Scientist: The surface this nanobody covers is a patch of strands, helix and neighbouring loops on a DUF3297 family protein from Bosea.

The target is: MTETLPDRLSSNPNSPFYNEELLAKDIGVRFKGAEKTNVEEYCVSEGWVRLTAGNAKDRHGNPMTIKLKGTVEPYFRKAD

The starting nanobody is: QVQLQESGGGLVQPGGSLRLSCAASGDVSSIKKVGWYRQSPGKQRELVATITKDGITNHVYSVKGRFTISRENAKNAWYLQMNSLKPEDTGVYYCHAGIGITRSSWGQGTQVTVSS

In silico complex, binder last:
């Protein structure tokens, strides 16, 4: 079976879009044609990414995030 | 970024026990989940157990009741206690830190051999 990336994926274990199997693979995300390295969640059909916002943390010590609208292309990085 | 170092592997008789350790350095506050994986000869790397930042654990069926994943909060270290070891548990054990969708870290692996 060919493994594909879903329309939406979250790195938050409490999210319904969390997927341990996929997140253990080497995943890249291009946003507006540029590689992003701080992606916490994406959605292709709605056209957004959620990124960490610098070093800011909430009151529970979790990274604060921001949501940016634009074209999203998730992909598997090759293990070459 | 996050660096991981495994230790605690070795040769043990069937029925024996080992405790694997995974020590993290770097941006450890960014880690959302740690998992132990293993790779047996001729097989693909497979999940063994996970523990979330909030302490929620999961273990695959083949190790339930025998293996326990845990975390030592003060040391940024994770452990896999392996009891009642079987020859089929032989393999290289890796820890994995999930940070974000595009960011994760793997350790170098520690060999576990269960043999008479």
């Amino acid at each position: 079976m060919t493994e594909t990336l879903p329309d939406r994926l979250s790195s938050n274990p409490n999210s319904p879009f969390y997927n341990e199997e996929l997140l253990a693979k080497d995943i890249g995300v291009r946003f507006k044609g540029a590689e992003k390295t701080n992606v916490e969640e994406y959605c292709v059909s709605e056209g957004w990414v959620r990124l960490t916002a610098g070093n800011a943390k909430d009151r529970h010590g979790n990274p604060m995030t921001i949501k940016l609208k634009g074209t999203v292309e998730p992909y598997f990085r090759k293990a070459d | 970024q996050v660096q991981l170092q495994e230790s605690g592997g070795g040769l043990v008789q069937p029925g024996g026990s080992l405790r694997l350790s995974c020590a993290a350095s770097g941006d450890v506050s960014s880690i959302k989940k740690v998992g132990w994986y293993r790779q047996s000869p001729g097989k693909q790397r497979e999940l063994v157990a996970t523990i979330t930042k909030d302490g929620i654990t999961n273990h695959v069926y083949s190790v339930k009741g025998r293996f326990t994943i845990s975390r030592e909060n003060a040391k940024n270290a994770w452990y896999l206690q392996m009891n009642s070891l079987k020859p089929e548990d032989t393999g290289v054990y890796y820890c994995h830190a999930g940070i974000g969708i595009t960011r994760s870290s793997w350790g170098q692996g520690t060999q576990v051999t269960v043999s008479s």

Colleague: Nothing here is measured: every structure and effect comes from computational prediction. Numbering runs sequentially along each chain, without an antibody scheme.

Scientist: What does I99V do? The binder's Ile99, in CDR3, only grazes the target's Ser11 and Glu40.

Colleague: It is predicted to bind worse, so the starting sequence remains the working design. Valine grazes the same residues, and the contacts offer no explanation.

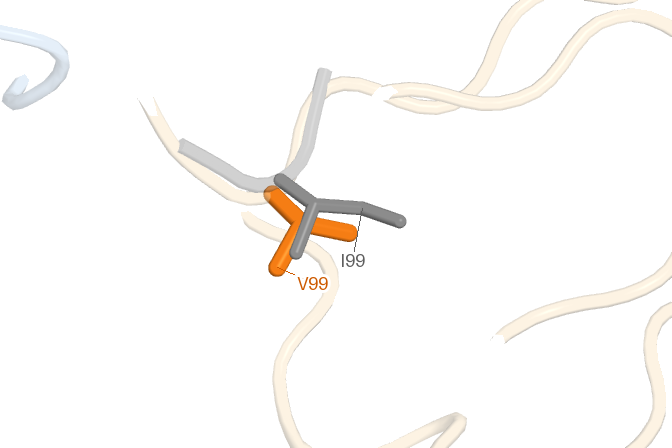
I99V, with no target residue near enough to draw; close-ups show old side chains in gray, new ones in orange and target residues in blue. Throughout, dashed lines are the polar contacts of just the one model drawn; the discussion ignores those that don't recur across predictions.

Scientist: And G100L with I101L? Gly100 hardly meets the target, while Ile101 nestles among its Leu9, Leu23, Ile27, Val39 and Tyr42 and forms a backbone hydrogen bond with Val39.

Colleague: That variant is predicted to bind far worse, with no reliable placement. Leucine's different branching may fit that hydrophobic site poorly, though added bulk at 100 could also be responsible.

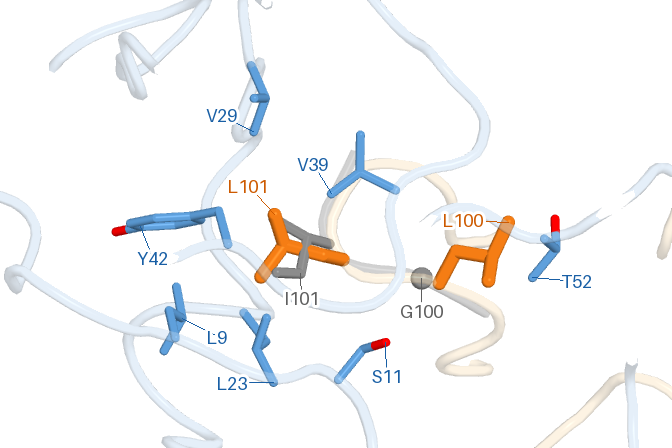
G100L and I101L with target Leu9, Leu23, Val39 and Tyr42.

Scientist: How about T50N with G100Y? Thr50, in CDR2, skims the target's Glu20, and Gly100 lightly brushes Val39 and Glu40.

Colleague: The pair underperforms in silico. Asn50 hydrogen-bonds to Glu20, and Tyr100 lies against the target's Asn38, Glu40 and Thr52, so extra contacts alone are evidently not enough.

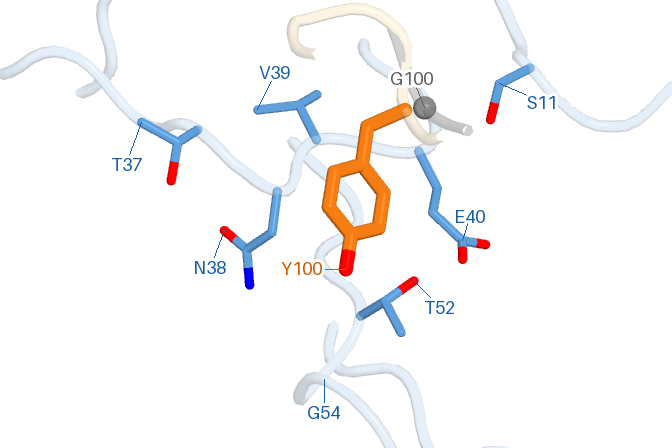
G100Y with target Asn38, Glu40 and Thr52.

Scientist: What of K33R and D54Q? Lys33, in CDR1, forms a salt bridge with the target's Glu20, and Asp54, in CDR2, just reaches Asn14.

Colleague: They are expected to reduce affinity. Arginine keeps the charge but loses the bridge, and framework Tyr37 stops resting on the target's Ala24. Gln54 remains peripheral, making the lost bridge the likelier cause.

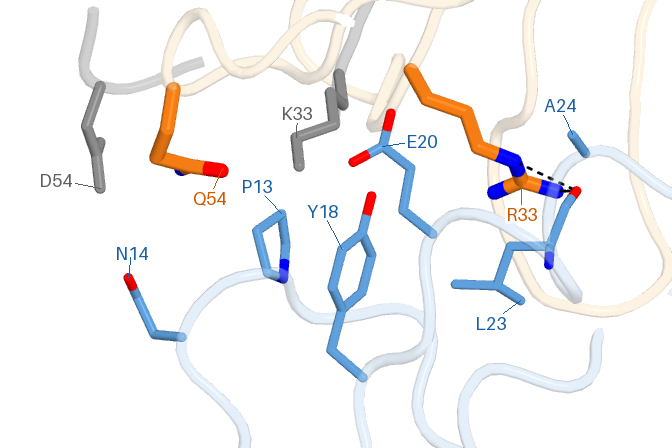
K33R and D54Q with target Asn14, Tyr18, Glu20 and Ala24.

Scientist: Suppose I101L comes with R103D. Ile101 fills the hydrophobic site, and Arg103 hydrogen-bonds to the backbone of the target's Thr37.

Colleague: Predicted binding is far worse, and the binder's position is uncertain. Leucine at 101 is again a suspect, but so is bringing a negative charge toward an acidic surface.

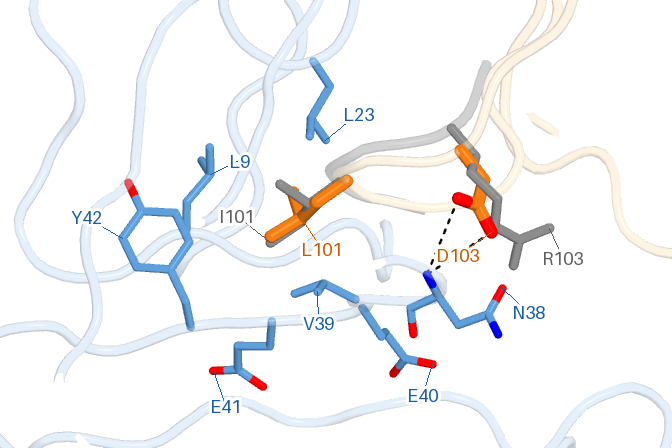
I101L and R103D with target Leu9, Val39, Glu40 and Tyr42.

Scientist: And K32Q with T52I? The binder's Lys32 and Thr52 both rest on the target's Pro13, and Lys32 also pairs with Glu40.

Colleague: This variant underperforms badly in silico, yielding no dependable complex. Neutral glutamine cannot form the salt bridge, which may matter, though the mutation at 52 could contribute.

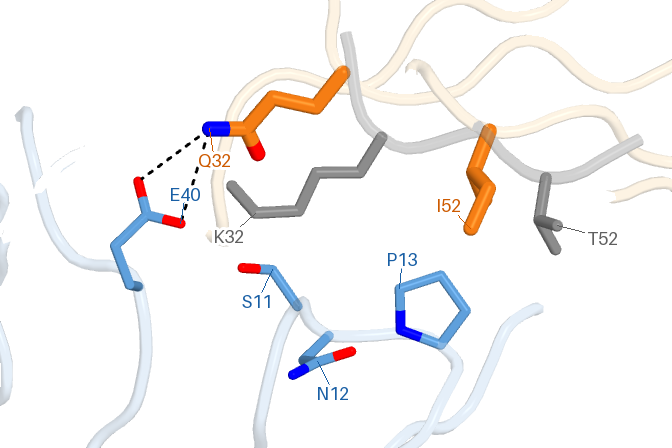
K32Q and T52I with target Ser11, Pro13 and Glu40.

Scientist: What about V34L? Val34, in CDR1, has no consistent contact with the target.

Colleague: It is predicted to bind worse. Leucine makes no steady contact either, but Lys33 settles on the target's Pro13 and Arg103 loses its packing on Thr37. The larger side chain may shift the loops indirectly.

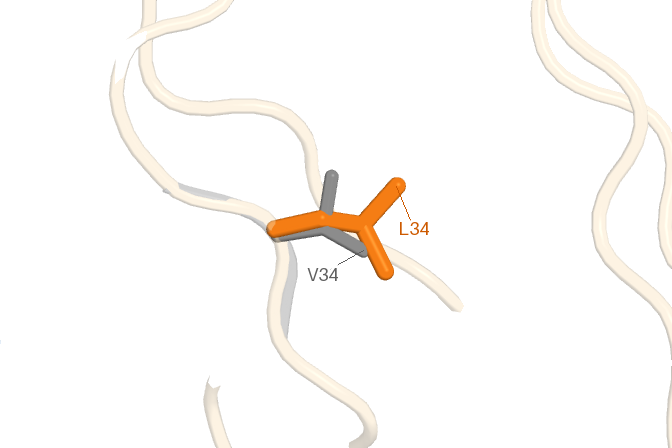
V34L, with no target residue near enough to draw.

Scientist: What happens with S29E and T102S? Ser29, in CDR1, skims the target's Lys57. Thr102 lies against Gly28, Val29, Thr37 and Val39, with hydrogen bonds to Thr37 and Arg77.

Colleague: A large drop in affinity is expected, with no trustworthy binding geometry. Serine lacks threonine's methyl group and may pack less well, but its effect can't be separated from that of Glu29.

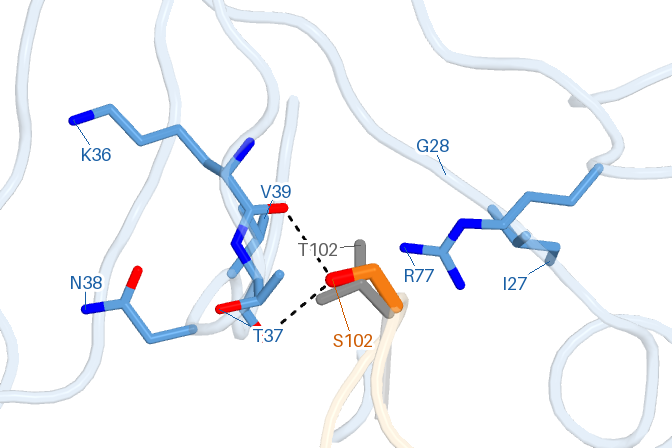
T102S with target Gly28, Thr37, Val39 and Arg77.

Scientist: And T52V with T102W? The binder's Thr52 sits on Pro13, and Thr102 on the patch around Thr37.

Colleague: These too are predicted to bind far worse, without a settled arrangement. A rigid indole may be hard to accommodate at 102, or the hydroxyl lost at 52 may matter.

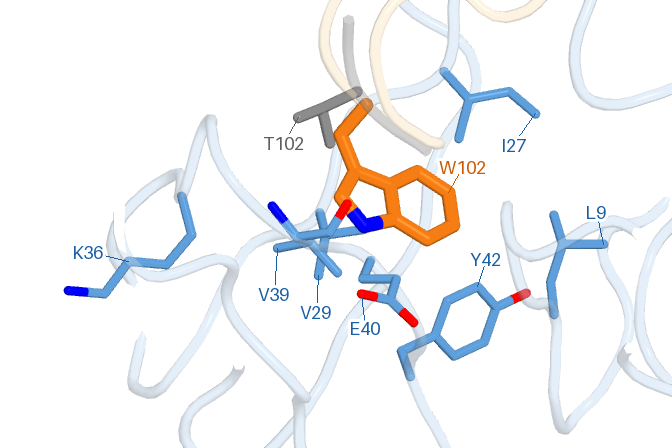
T102W with target Ile27, Val29, Lys36 and Val39.

Scientist: What if G100Y comes with S29N? Both original residues, Gly100 and Ser29, touch the target only lightly.

Colleague: Predicted binding is about unchanged, so the working design stays. Tyr100 again meets the target's Asn38, Glu40 and Thr52, Asn29 finds no steady partner, and Arg103 loses packing on Thr37. Position 100 can apparently hold a large residue.

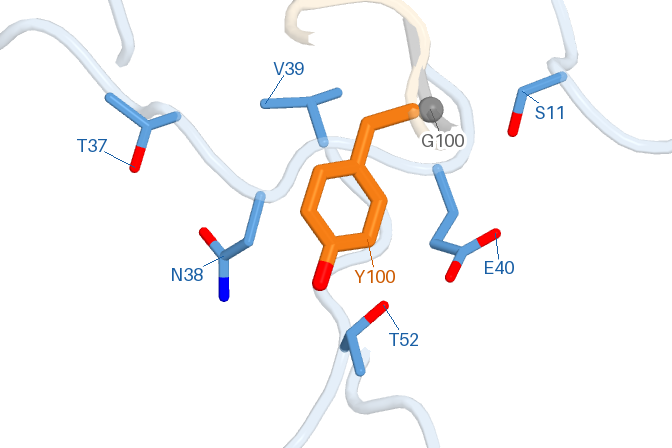
G100Y with target Asn38, Glu40 and Thr52.

Scientist: How do G100N and S104N fare? Gly100 brushes the target's Val39 and Glu40, and Ser104, also in CDR3, grazes Leu23.

Colleague: The variant outperforms in silico and becomes the working design. Asn100 packs against Val39 and Glu40. Asn104 hydrogen-bonds to the backbone of Leu23 and Lys25 and rests on Ala24, which the binder's Tyr37 no longer packs against. The longer amide plausibly reaches backbone that serine cannot, though either mutation could supply the gain.

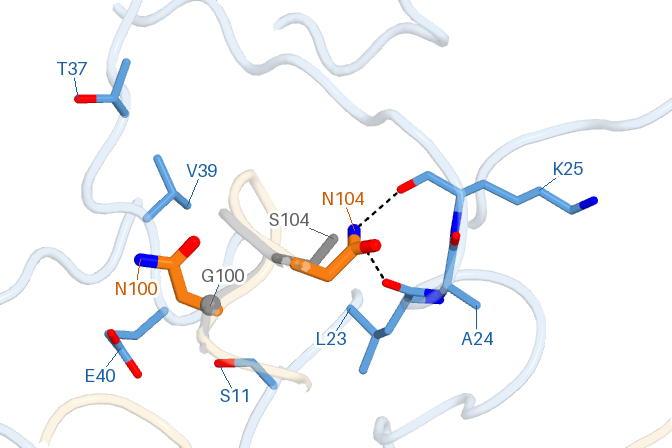
G100N and S104N with target Leu23, Ala24, Lys25, Val39 and Glu40.

Scientist: And T50R with D54E? Thr50 and Asp54 sit at the fringe, near the target's Glu20 and Asn14 respectively.

Colleague: Affinity is expected to stay much the same, and neither is kept. Arg50 forms a salt bridge with Glu20, while Glu54 stays marginal. Perhaps a second bridge adds little where Lys33 already supplies one.

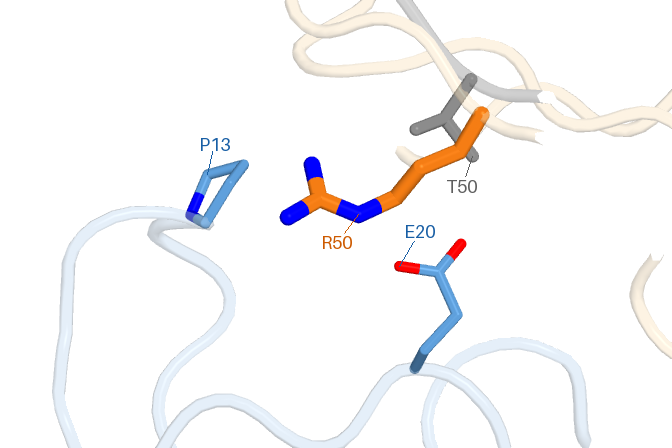
T50R with target Pro13 and Glu20.

Scientist: What about T102R alone? Thr102 still has its packing and hydrogen bonds around the target's Thr37 and Arg77.

Colleague: It is predicted to bind better and joins the working design. Arg102 forms a salt bridge with Glu35 and lies along Thr37 and Arg77. The new bridge probably outweighs the like charge of Arg77, the lost threonine contacts and reduced packing of Ile101 on Leu23.

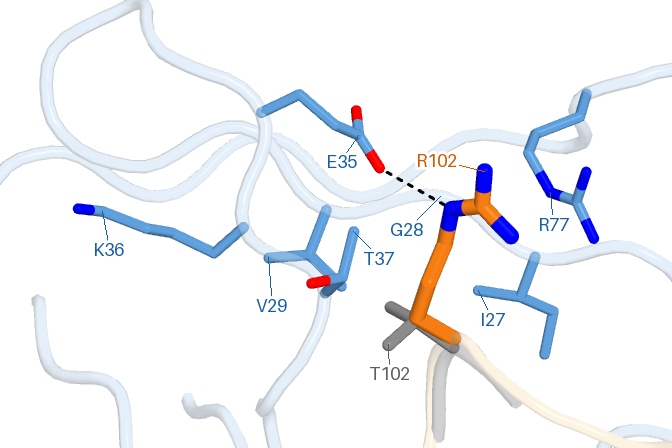
T102R with target Glu35, Thr37 and Arg77.

Scientist: And I101A with R103M? Ile101 remains in the hydrophobic site, while Arg103 now only brushes the target's Thr37.

Colleague: They are expected to reduce affinity sharply, and no convincing complex emerges. Alanine would leave much of that site empty, the likelier cause given how little Arg103 touches.

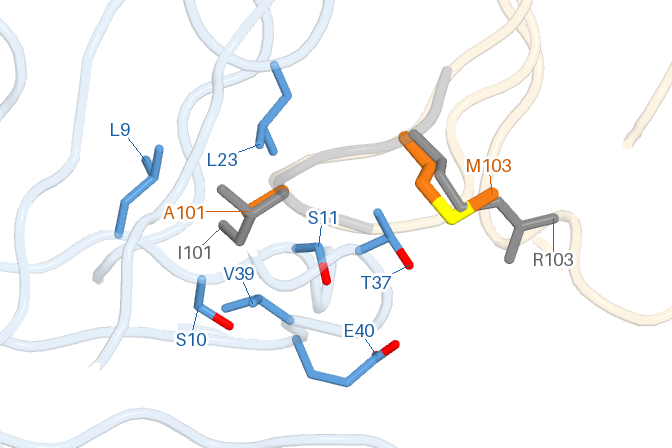
I101A and R103M, laid onto the earlier design's pose, with target Leu9, Leu23, Thr37 and Val39.

Scientist: What do S29F and G98I do? Ser29 skims the target's Lys57, and Gly98, in CDR3, has no lasting contact.

Colleague: Together they are expected to enhance affinity, and both enter the working design. Ile98 packs against the target's Tyr18 and Leu23, whereas Phe29 merely grazes Gly61. Lys32 gains packing on Ser11, and Tyr37 loses its hydrogen bond to Glu20. Covering hydrophobic surface at 98 is the likelier benefit, although it isn't isolated.

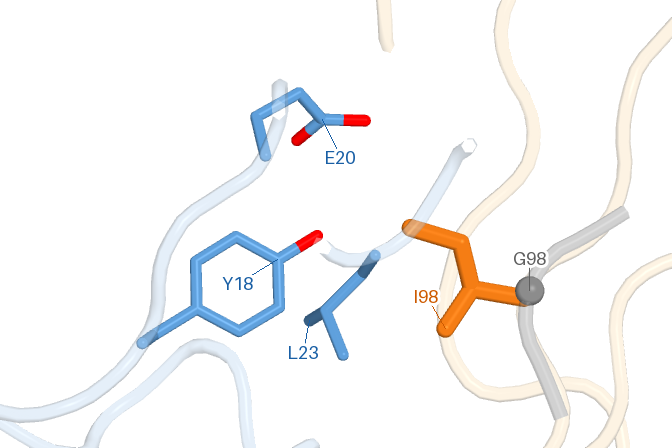
G98I with target Tyr18, Glu20 and Leu23.

Scientist: How does T50Y do? Thr50 still has just its slight contact with the target's Glu20.

Colleague: It underperforms by a wide margin in silico. Tyr50 makes no steady target contact, although Tyr37 regains its bond to Glu20 and Asp54 gains one to Asn14. The contacts don't account for the loss.

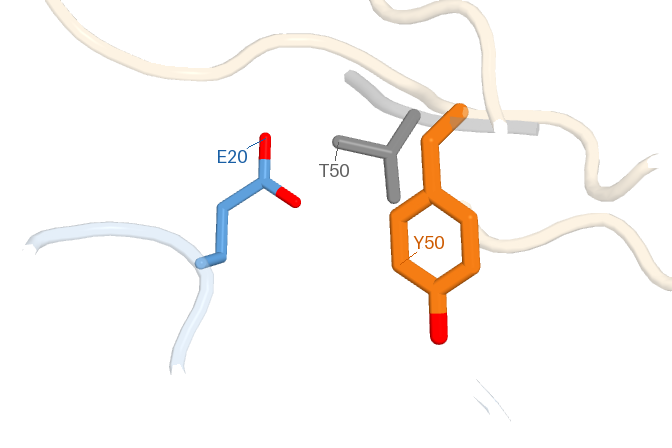
T50Y with target Glu20.

Scientist: And K32Y with N104G? Lys32 lies on the target's Ser11 and Pro13 and pairs with Glu40, while Asn104 holds the backbone of Leu23 and Lys25.

Colleague: The variant is predicted to bind far worse, with no reliable placement. Tyrosine lacks the charge and glycine the amide, so two polar anchors presumably go at once.

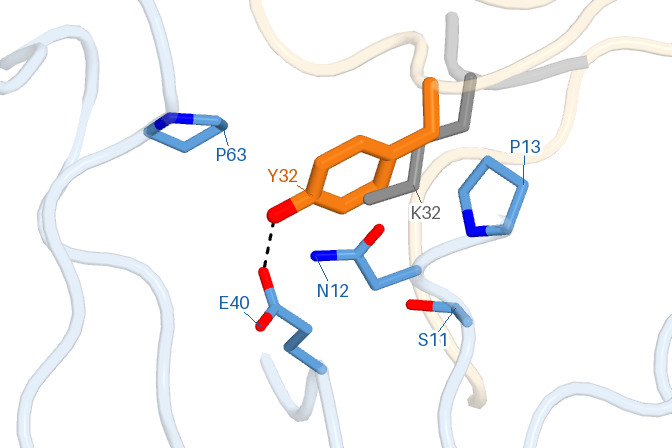
K32Y with target Ser11, Pro13 and Glu40.

Scientist: What about N100H with N104D? Asn100 now hydrogen-bonds to the target's Thr37 backbone and packs on Val39, and Asn104 keeps its backbone bonds.

Colleague: Expected affinity falls steeply, and the complex is poorly defined. Aspartate cannot donate hydrogen bonds to backbone carbonyls as asparagine can, which may explain it. Histidine could also disturb the bond to Thr37.

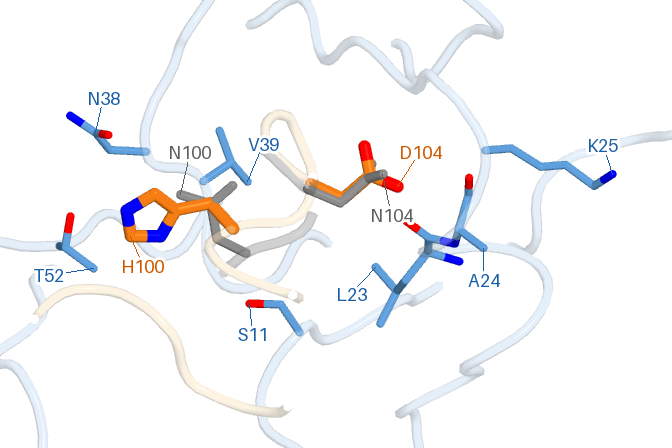
N100H and N104D with target Leu23, Ala24, Lys25 and Val39.

Scientist: And I99R? Ile99 still only grazes the target's Ser11 and Glu40.

Colleague: It underperforms in silico and is not kept. Arginine forms no bridge to Glu40. Some neighbours gain contacts, but Asn104 loses its hold on Ala24 and Lys25. Since valine is also unfavorable here, isoleucine may help shape the loop.

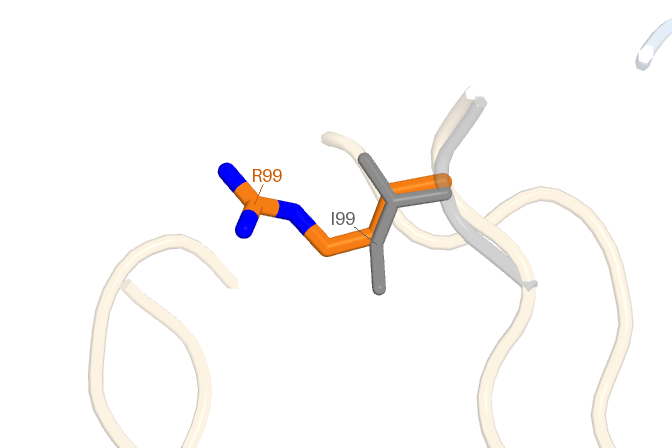
I99R, with no target residue near enough to draw.

Scientist: Which design comes out best overall?

Colleague: The one carrying S29F, G98I, G100N, T102R and S104N. It is predicted to bind far better than the start, with a confidently modelled interface.

Its sequence is: QVQLQESGGGLVQPGGSLRLSCAASGDVFSIKKVGWYRQSPGKQRELVATITKDGITNHVYSVKGRFTISRENAKNAWYLQMNSLKPEDTGVYYCHAIINIRRNSWGQGTQVTVSS

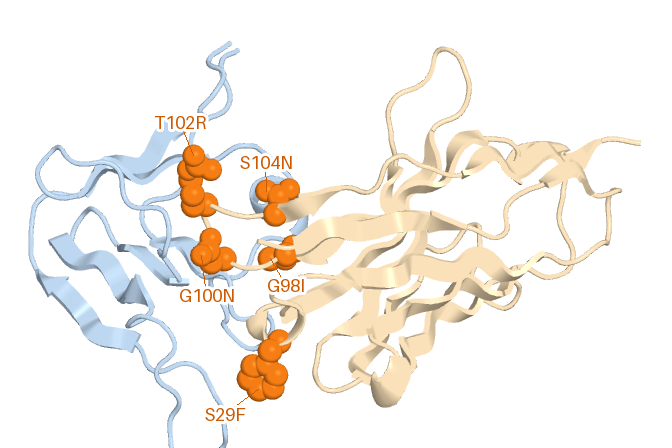
The whole final complex, with the target pale blue, the binder pale orange and side chains that differ from the start as orange spheres.

Scientist: So what does this target want from a binder?

Colleague: The predictions favor a hydrophobic centre in CDR3. Ile101 sits among the target's Leu9, Leu23, Ile27, Val39 and Tyr42, with its backbone bonded to Val39, and Ile98 covers Tyr18 and Leu23.

Around that centre they favor positive side chains that reach the target's glutamates: Lys32 to Glu40, Lys33 to Glu20 and Arg102 to Glu35. Neutral amides suit the exposed backbone, with Asn100 at Thr37 and Asn104 at Leu23 and Lys25. The binder's Thr52 and His96 add packing on Pro13 and Ala24.

The predictions argue against tyrosine at 50, leucine at 34, and valine or arginine at 99, even though these positions hardly touch the target. They also disfavor replacing Ile101, either lysine or Asn104, and putting serine or tryptophan at 102, although that evidence comes entirely from paired mutations.